The target is a bacterial cupin domain-containing protein.

Target sequence: MKIVRWDAAAHRFSPEKMQKVGLFSSERFFLDLYCLEPGQSQKPHAHDGSDKVYLVVEGRGRFRVAGEEQSLGAGEGVMAGAGDVHGIANDSEERLVVLTLMAPPPQ

Starting nanobody, numbered sequentially along its chain: EVQLVESGGGLVQPGGSLTLSCAASGFTVSEATMAWYRQAPGKKRELVAYINALLITGYMKSVKGRFTISRDNAKNSVYLQMNSLRAEDTAVYYCAARTPDDDNYYWGQGTLVTVSS

In silico complex, binder last:
């Protein structure tokens, strides 16, 4: 049994750019924490063969998926399906932490 | 620019040992999920072992107890210690990384491991 504690002690932040903290990996998926200081973002991109799920743990961020944009906070999430252009930005004054799953891993 | 350079592959007899090395540049290995994959001829590339930023490790079932992934932060490198090698371990072994600063997967060029009498 593999156990991960992904509370505040697992969070990693850098003033230069957003951070990803790997939690679980398999041949079928991976699960990361994304950690963004205010003003940080991930550039819009797409994954042709993989779905990506964002689940907000802490804070609030702006999520763009397939041409739509929405502000999401703790307890909210969104999925980017295969081929959907997506991105995330922390346009708030507080730290943003997001559980991010991708399945299958991109090749 | 991210680069991953494997070394340490070669020919070894069944029951023998090899250590694979992966030197990384362009990012810090302690902040990434580092992995070893392998691909035998005619087979899908498969995940062998990983180590993440929280030092959580995972192994495919057939290598657990025989292979050990480790990380040396000072050398910015990752290793795969392979013991009790079997013919079915014959494959090209690839170092792979999921980095913290973009969404790209990075792959090394691979190193051939042949287990044969």

All structures here are computer models, and every effect on binding is predicted from them rather than measured.

What happens if the binder's CDR3 takes R98M, D103N and Y105W together?

Prediction: The variant underperforms in silico, so the starting design stays. Binder R98 forms a salt bridge with target D32, D103 pairs with target K20 and K52, and Y105 only grazes the surface. The variant cannot be placed reliably. Losing both charges is a plausible cause, though the mutations are not tested separately.

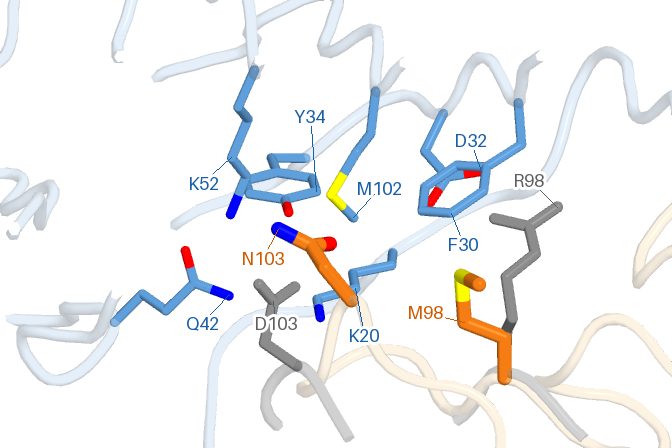
D103N and R98M laid onto the earlier pose near target K20, D32 and K52, with old side chains gray, new ones orange and target residues blue. Each close-up shows one of several predicted models, with close polar atoms joined by dashes; the text follows the consensus of the predictions, so the two can differ.

How about E31S in CDR1, with D102E and Y105L in CDR3?

Prediction: Predicted binding is essentially unchanged, and none is kept. Binder position 31 remains peripheral, while 102 hydrogen-bonds to target K20 through its backbone, which either residue can supply. The new leucine rests against target F30 without an evident net benefit.

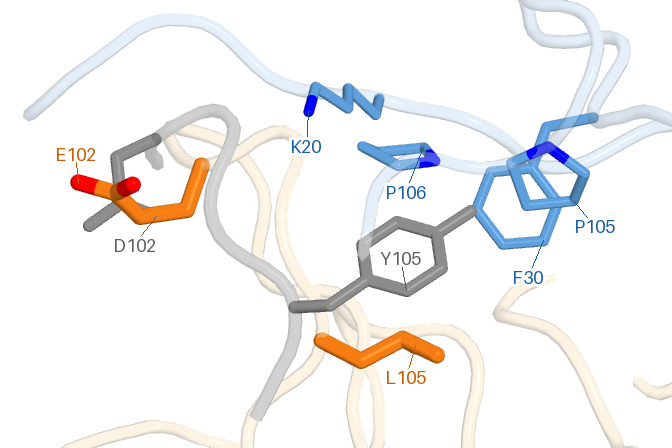
Y105L and D102E beside target K20, F30, P105 and P106.

Does N52Q in CDR2, combined with P100D, make a difference?

Prediction: The variant performs about the same in silico and is set aside. Binder N52 hydrogen-bonds to the backbone of target G22 and L23; the longer glutamine bonds to target S25 instead. Binder D100 adds a salt bridge to target R12, while D101 loses packing against target K17. Gains and losses may cancel.

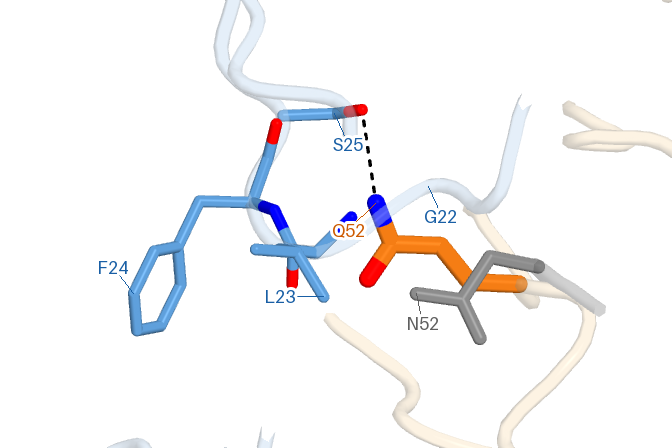
N52Q alongside target G22, L23, F24 and S25.

What do you expect from P100S and D103E?

Prediction: Predicted binding holds level, so the starting design remains. Serine trades proline's packing against target Q19 for a hydrogen bond. Glutamate preserves aspartate's hydrogen bonds to target Y34, Q42, H45 and H47 and its salt bridge to K52, perhaps enough to tolerate losing the one to K20.

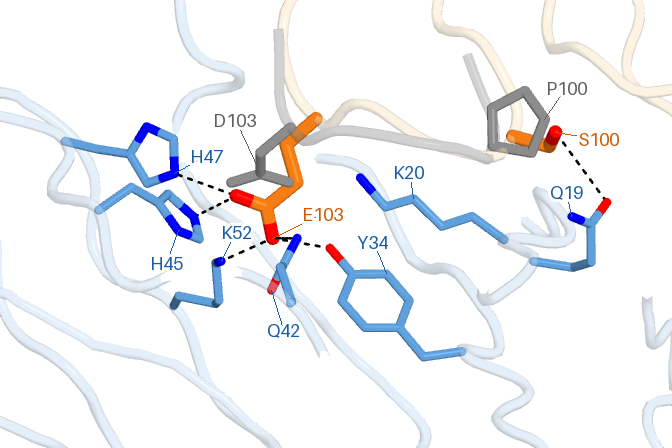
D103E and P100S with target Q19, K20, Y34, Q42, H45, H47 and K52.

Suppose we introduce aromatic rings with L54F and P100W?

Prediction: This is expected to be a weaker binder and is dropped. Binder L54, in CDR2, nestles against target A10 and V21, and P100 lies against target Q19. Larger rings may not fit, but the variant's placement is too uncertain to tell.

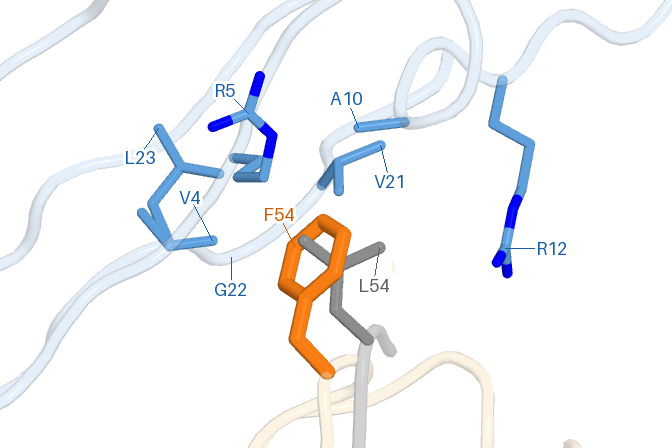
L54F among target V4, A10, V21 and L23.

What about Y50H and R98K, which keep a ring and a positive charge?

Prediction: The pair is predicted to diminish binding and is not retained. Binder Y50 leans on target S25, while R98 contacts target S25, F30 and D32. No dependable pose emerges. Lysine may lack arginine's reach and flat bonding group, or histidine may cover too little surface.

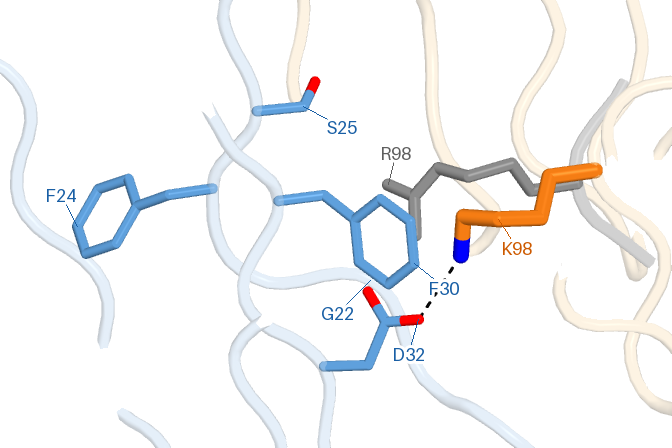
R98K near target S25, F30 and D32.

How does CDR3 respond to D103L and N104G?

Prediction: Predicted binding is greatly improved, making this the best design so far. Leucine gives up aspartate's polar network and simply sits against target H45. Binder N104 has no steady contact, and its replacement only brushes target K20. Elsewhere, binder E31 gains a salt bridge to target R12, while D101 loses one to target K17. These contacts do not readily explain the gain; glycine might let the loop bend more comfortably.

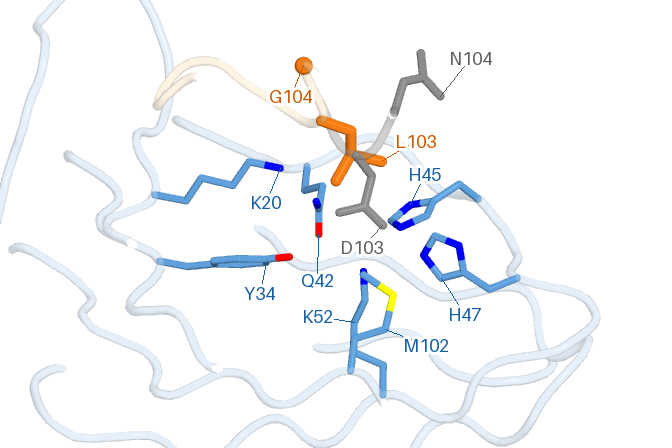
D103L and N104G with target K20, Y34, H45, H47 and K52.

On that background, what follows from E31M, Y50N and N52I?

Prediction: The variant is predicted to bind far more weakly and is discarded. Methionine cannot keep the salt bridge to target R12, isoleucine's side chain cannot hydrogen-bond to the backbone of target G22 and L23, and asparagine offers target S25 no ring. Any of these could matter, and the new arrangement is unresolved.

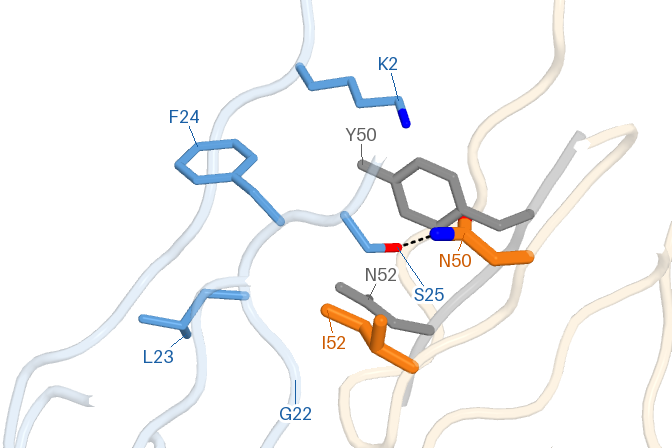
N52I and Y50N beside target G22, L23, F24 and S25.

And if CDR3 receives T99I and D101S?

Prediction: Predicted binding is sharply reduced, so neither is kept. Binder T99 hardly meets the target, whereas D101 contacts target K17 and hydrogen-bonds to Q19. Without a trustworthy pose, we can only suspect the loss of an acid beside lysine, or an altered loop shape.

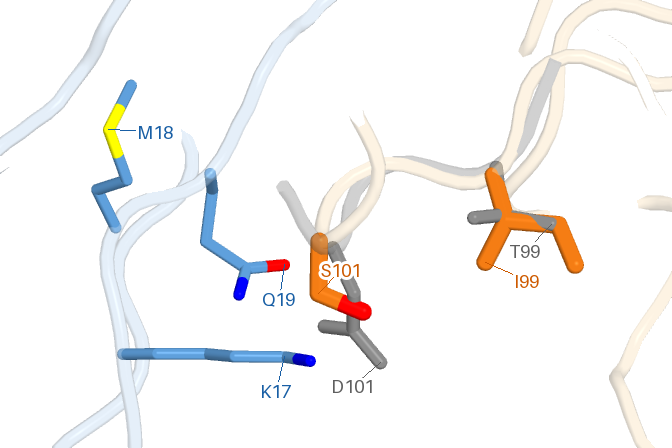
D101S and T99I next to target K17, M18 and Q19.

What if D101S comes with R98V and P100D instead?

Prediction: This combination underperforms badly in silico and is left behind. Valine cannot reproduce arginine's salt bridge to target D32, and the proline resting against target R12 disappears too. Both may contribute, as may D101S, but the model yields no reliable new contacts.

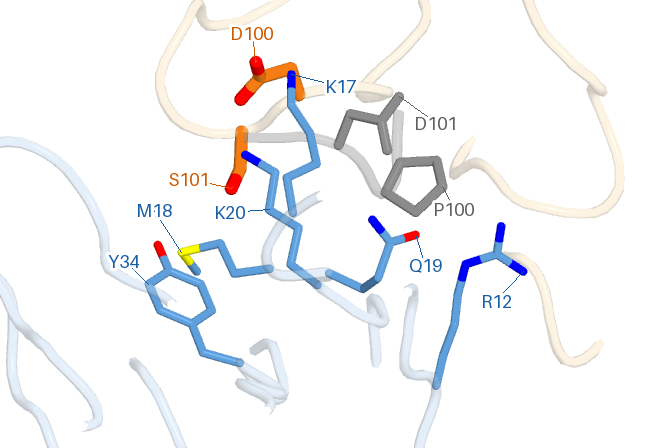
D101S and P100D laid onto the earlier pose near target R12, K17, Q19 and K20.

What does moving a negative charge do, through P100D and D102N?

Prediction: A much weaker binder is expected, and the best design so far stands. Binder P100 and D102 both use their backbones to hydrogen-bond with target K20. The variant has no settled placement, and the old contacts alone do not explain the drop.

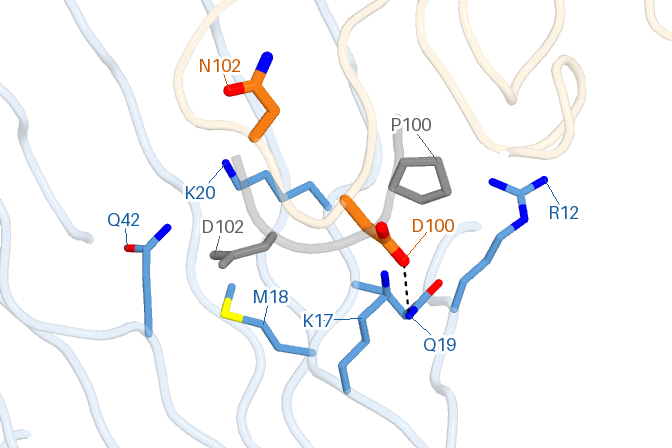
P100D and D102N with target R12, Q19, K20 and Q42.

Now take P100D and D102N together with L103D: what happens?

Prediction: The variant outperforms the best design so far in silico, and all three mutations carry forward. Binder D100 pairs with target R12, and N102 keeps the backbone bond to target K20. D103 recovers salt bridges to target K20 and K52 and hydrogen bonds to Y34, Q42, H45 and H47.

Only position 103 differs from the previous step's variant, so here the polar pocket favors aspartate over leucine. That hints that N104G drives the earlier gain, although it is never tested alone.

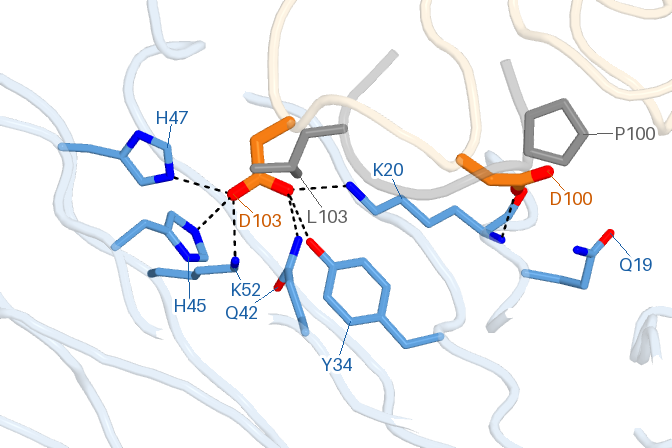
L103D and P100D among target Q19, K20, Y34, Q42, H45, H47 and K52.

Where do N52M and G104W take us?

Prediction: They are predicted to diminish binding greatly and are rejected. Methionine lacks the amide that bonds to the backbone of target G22 and L23. Tryptophan adds bulk where glycine just skims target P106. Lost bonds or loop strain could be responsible; the pose is too uncertain to say.

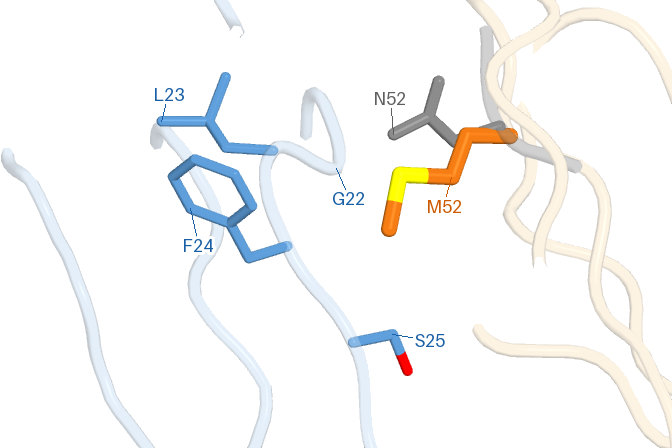
N52M beside target G22, L23, F24 and S25.

How would you judge R98K paired with D103I?

Prediction: The variant is predicted to bind much more weakly and goes no further. It has no convincing pose. Isoleucine cannot supply the charge that meets target K20 and K52, and lysine may fit target F30 and D32 poorly. Since an earlier design tolerates leucine at 103, we cannot simply blame the lost acid.

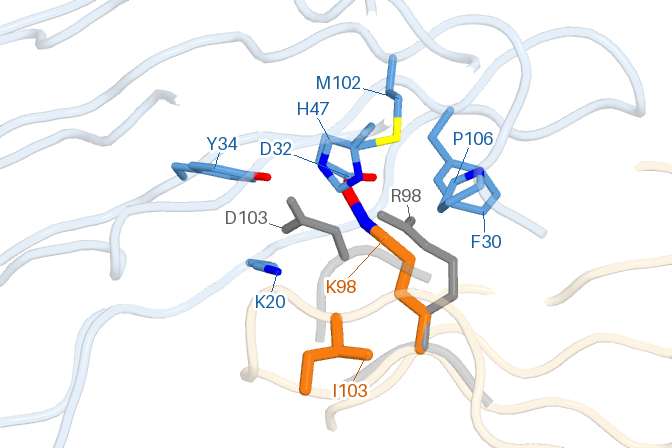
D103I and R98K near target K20, F30, D32, Y34 and H47.

What comes of T33H in CDR1 and A53G in CDR2?

Prediction: Predicted binding is markedly reduced, so both are dropped. The original residues touch the target only lightly. Histidine merely grazes target S25 and F30, glycine makes no steady contact, and binder I56 loses its packing against target F24. Such small changes scarcely explain the outcome, though these positions may support the loops' shapes.

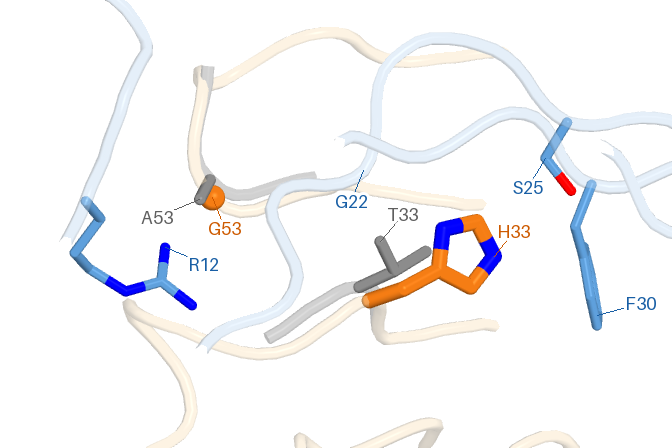
T33H and A53G with target R12, G22, S25 and F30.

What if CDR2 gains an acid through T57D while CDR3 loses one through D100S?

Prediction: The pair is predicted to boost binding and joins the best design so far. Binder position 57 exchanges hydrogen bonds to target K2 for a salt bridge. S100 gives up the salt bridge to target R12, but lies against target Q19 and K20 and keeps the hydrogen bond to K20's backbone. The new charge pair may help, though neither mutation can take sole credit.

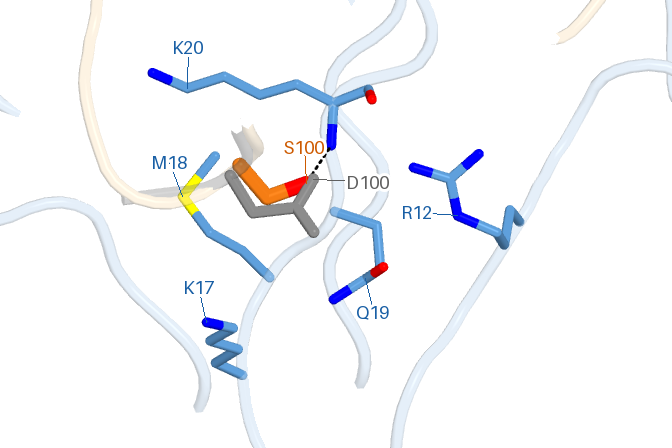
D100S alongside target R12, Q19 and K20.

How do L54T, I56M and D103E fare together?

Prediction: They underperform by a wide margin in silico and are not adopted. Threonine loses leucine's close fit against target A10 and V21. Methionine keeps target F24 but trades V4 for K2. Glutamate retains the salt bridges while losing the hydrogen bond to target Y34. Because D103E is tolerated earlier alongside P100S, disturbed hydrophobic packing in CDR2 seems the likelier cause.

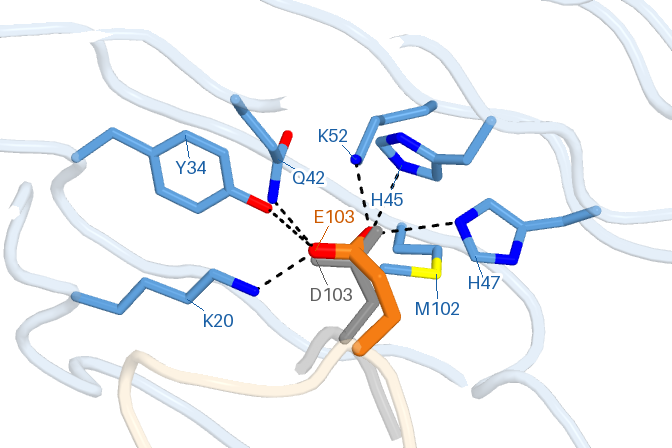
D103E among target K20, Y34, Q42, H45, H47 and K52.

The best design overall differs from the start by T57D, P100S, D102N and N104G, and is predicted to bind far more tightly.

Final sequence: EVQLVESGGGLVQPGGSLTLSCAASGFTVSEATMAWYRQAPGKKRELVAYINALLIDGYMKSVKGRFTISRDNAKNSVYLQMNSLRAEDTAVYYCAARTSDNDGYYWGQGTLVTVSS

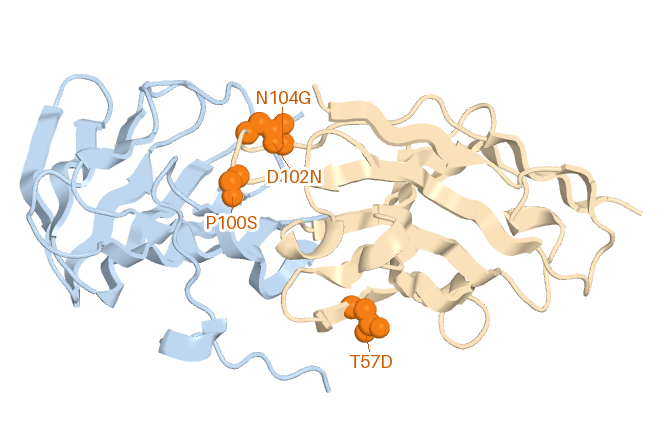
The whole final complex, with the target pale blue, the binder pale orange and side chains that differ from the start as orange spheres.

So what does this target want from a binder? In CDR3, the predictions favor arginine at 98 against target F30 and D32, an acid at 101 near target K17, and aspartate at 103 in the polar pocket around target K20, H47 and K52. Serine at 100 and glycine at 104 accompany them, while 102 works through its backbone.

In CDR2, they favor tyrosine at 50 against target S25, an amide at 52 for the strand around target G22, aliphatic side chains at 54 and 56 for target A10, V21, V4 and F24, and aspartate at 57 facing target K2. Binder E31 against target R12, and framework L47 against target S26 and E27, complete the modelled interface.

The predictions argue against replacing binder R98, making 52 hydrophobic, putting large rings at 54, 100 or 104, or assuming that lightly contacting positions such as 33 and 53 are free to change. These warnings come from combined mutations, so each is less certain for any single position.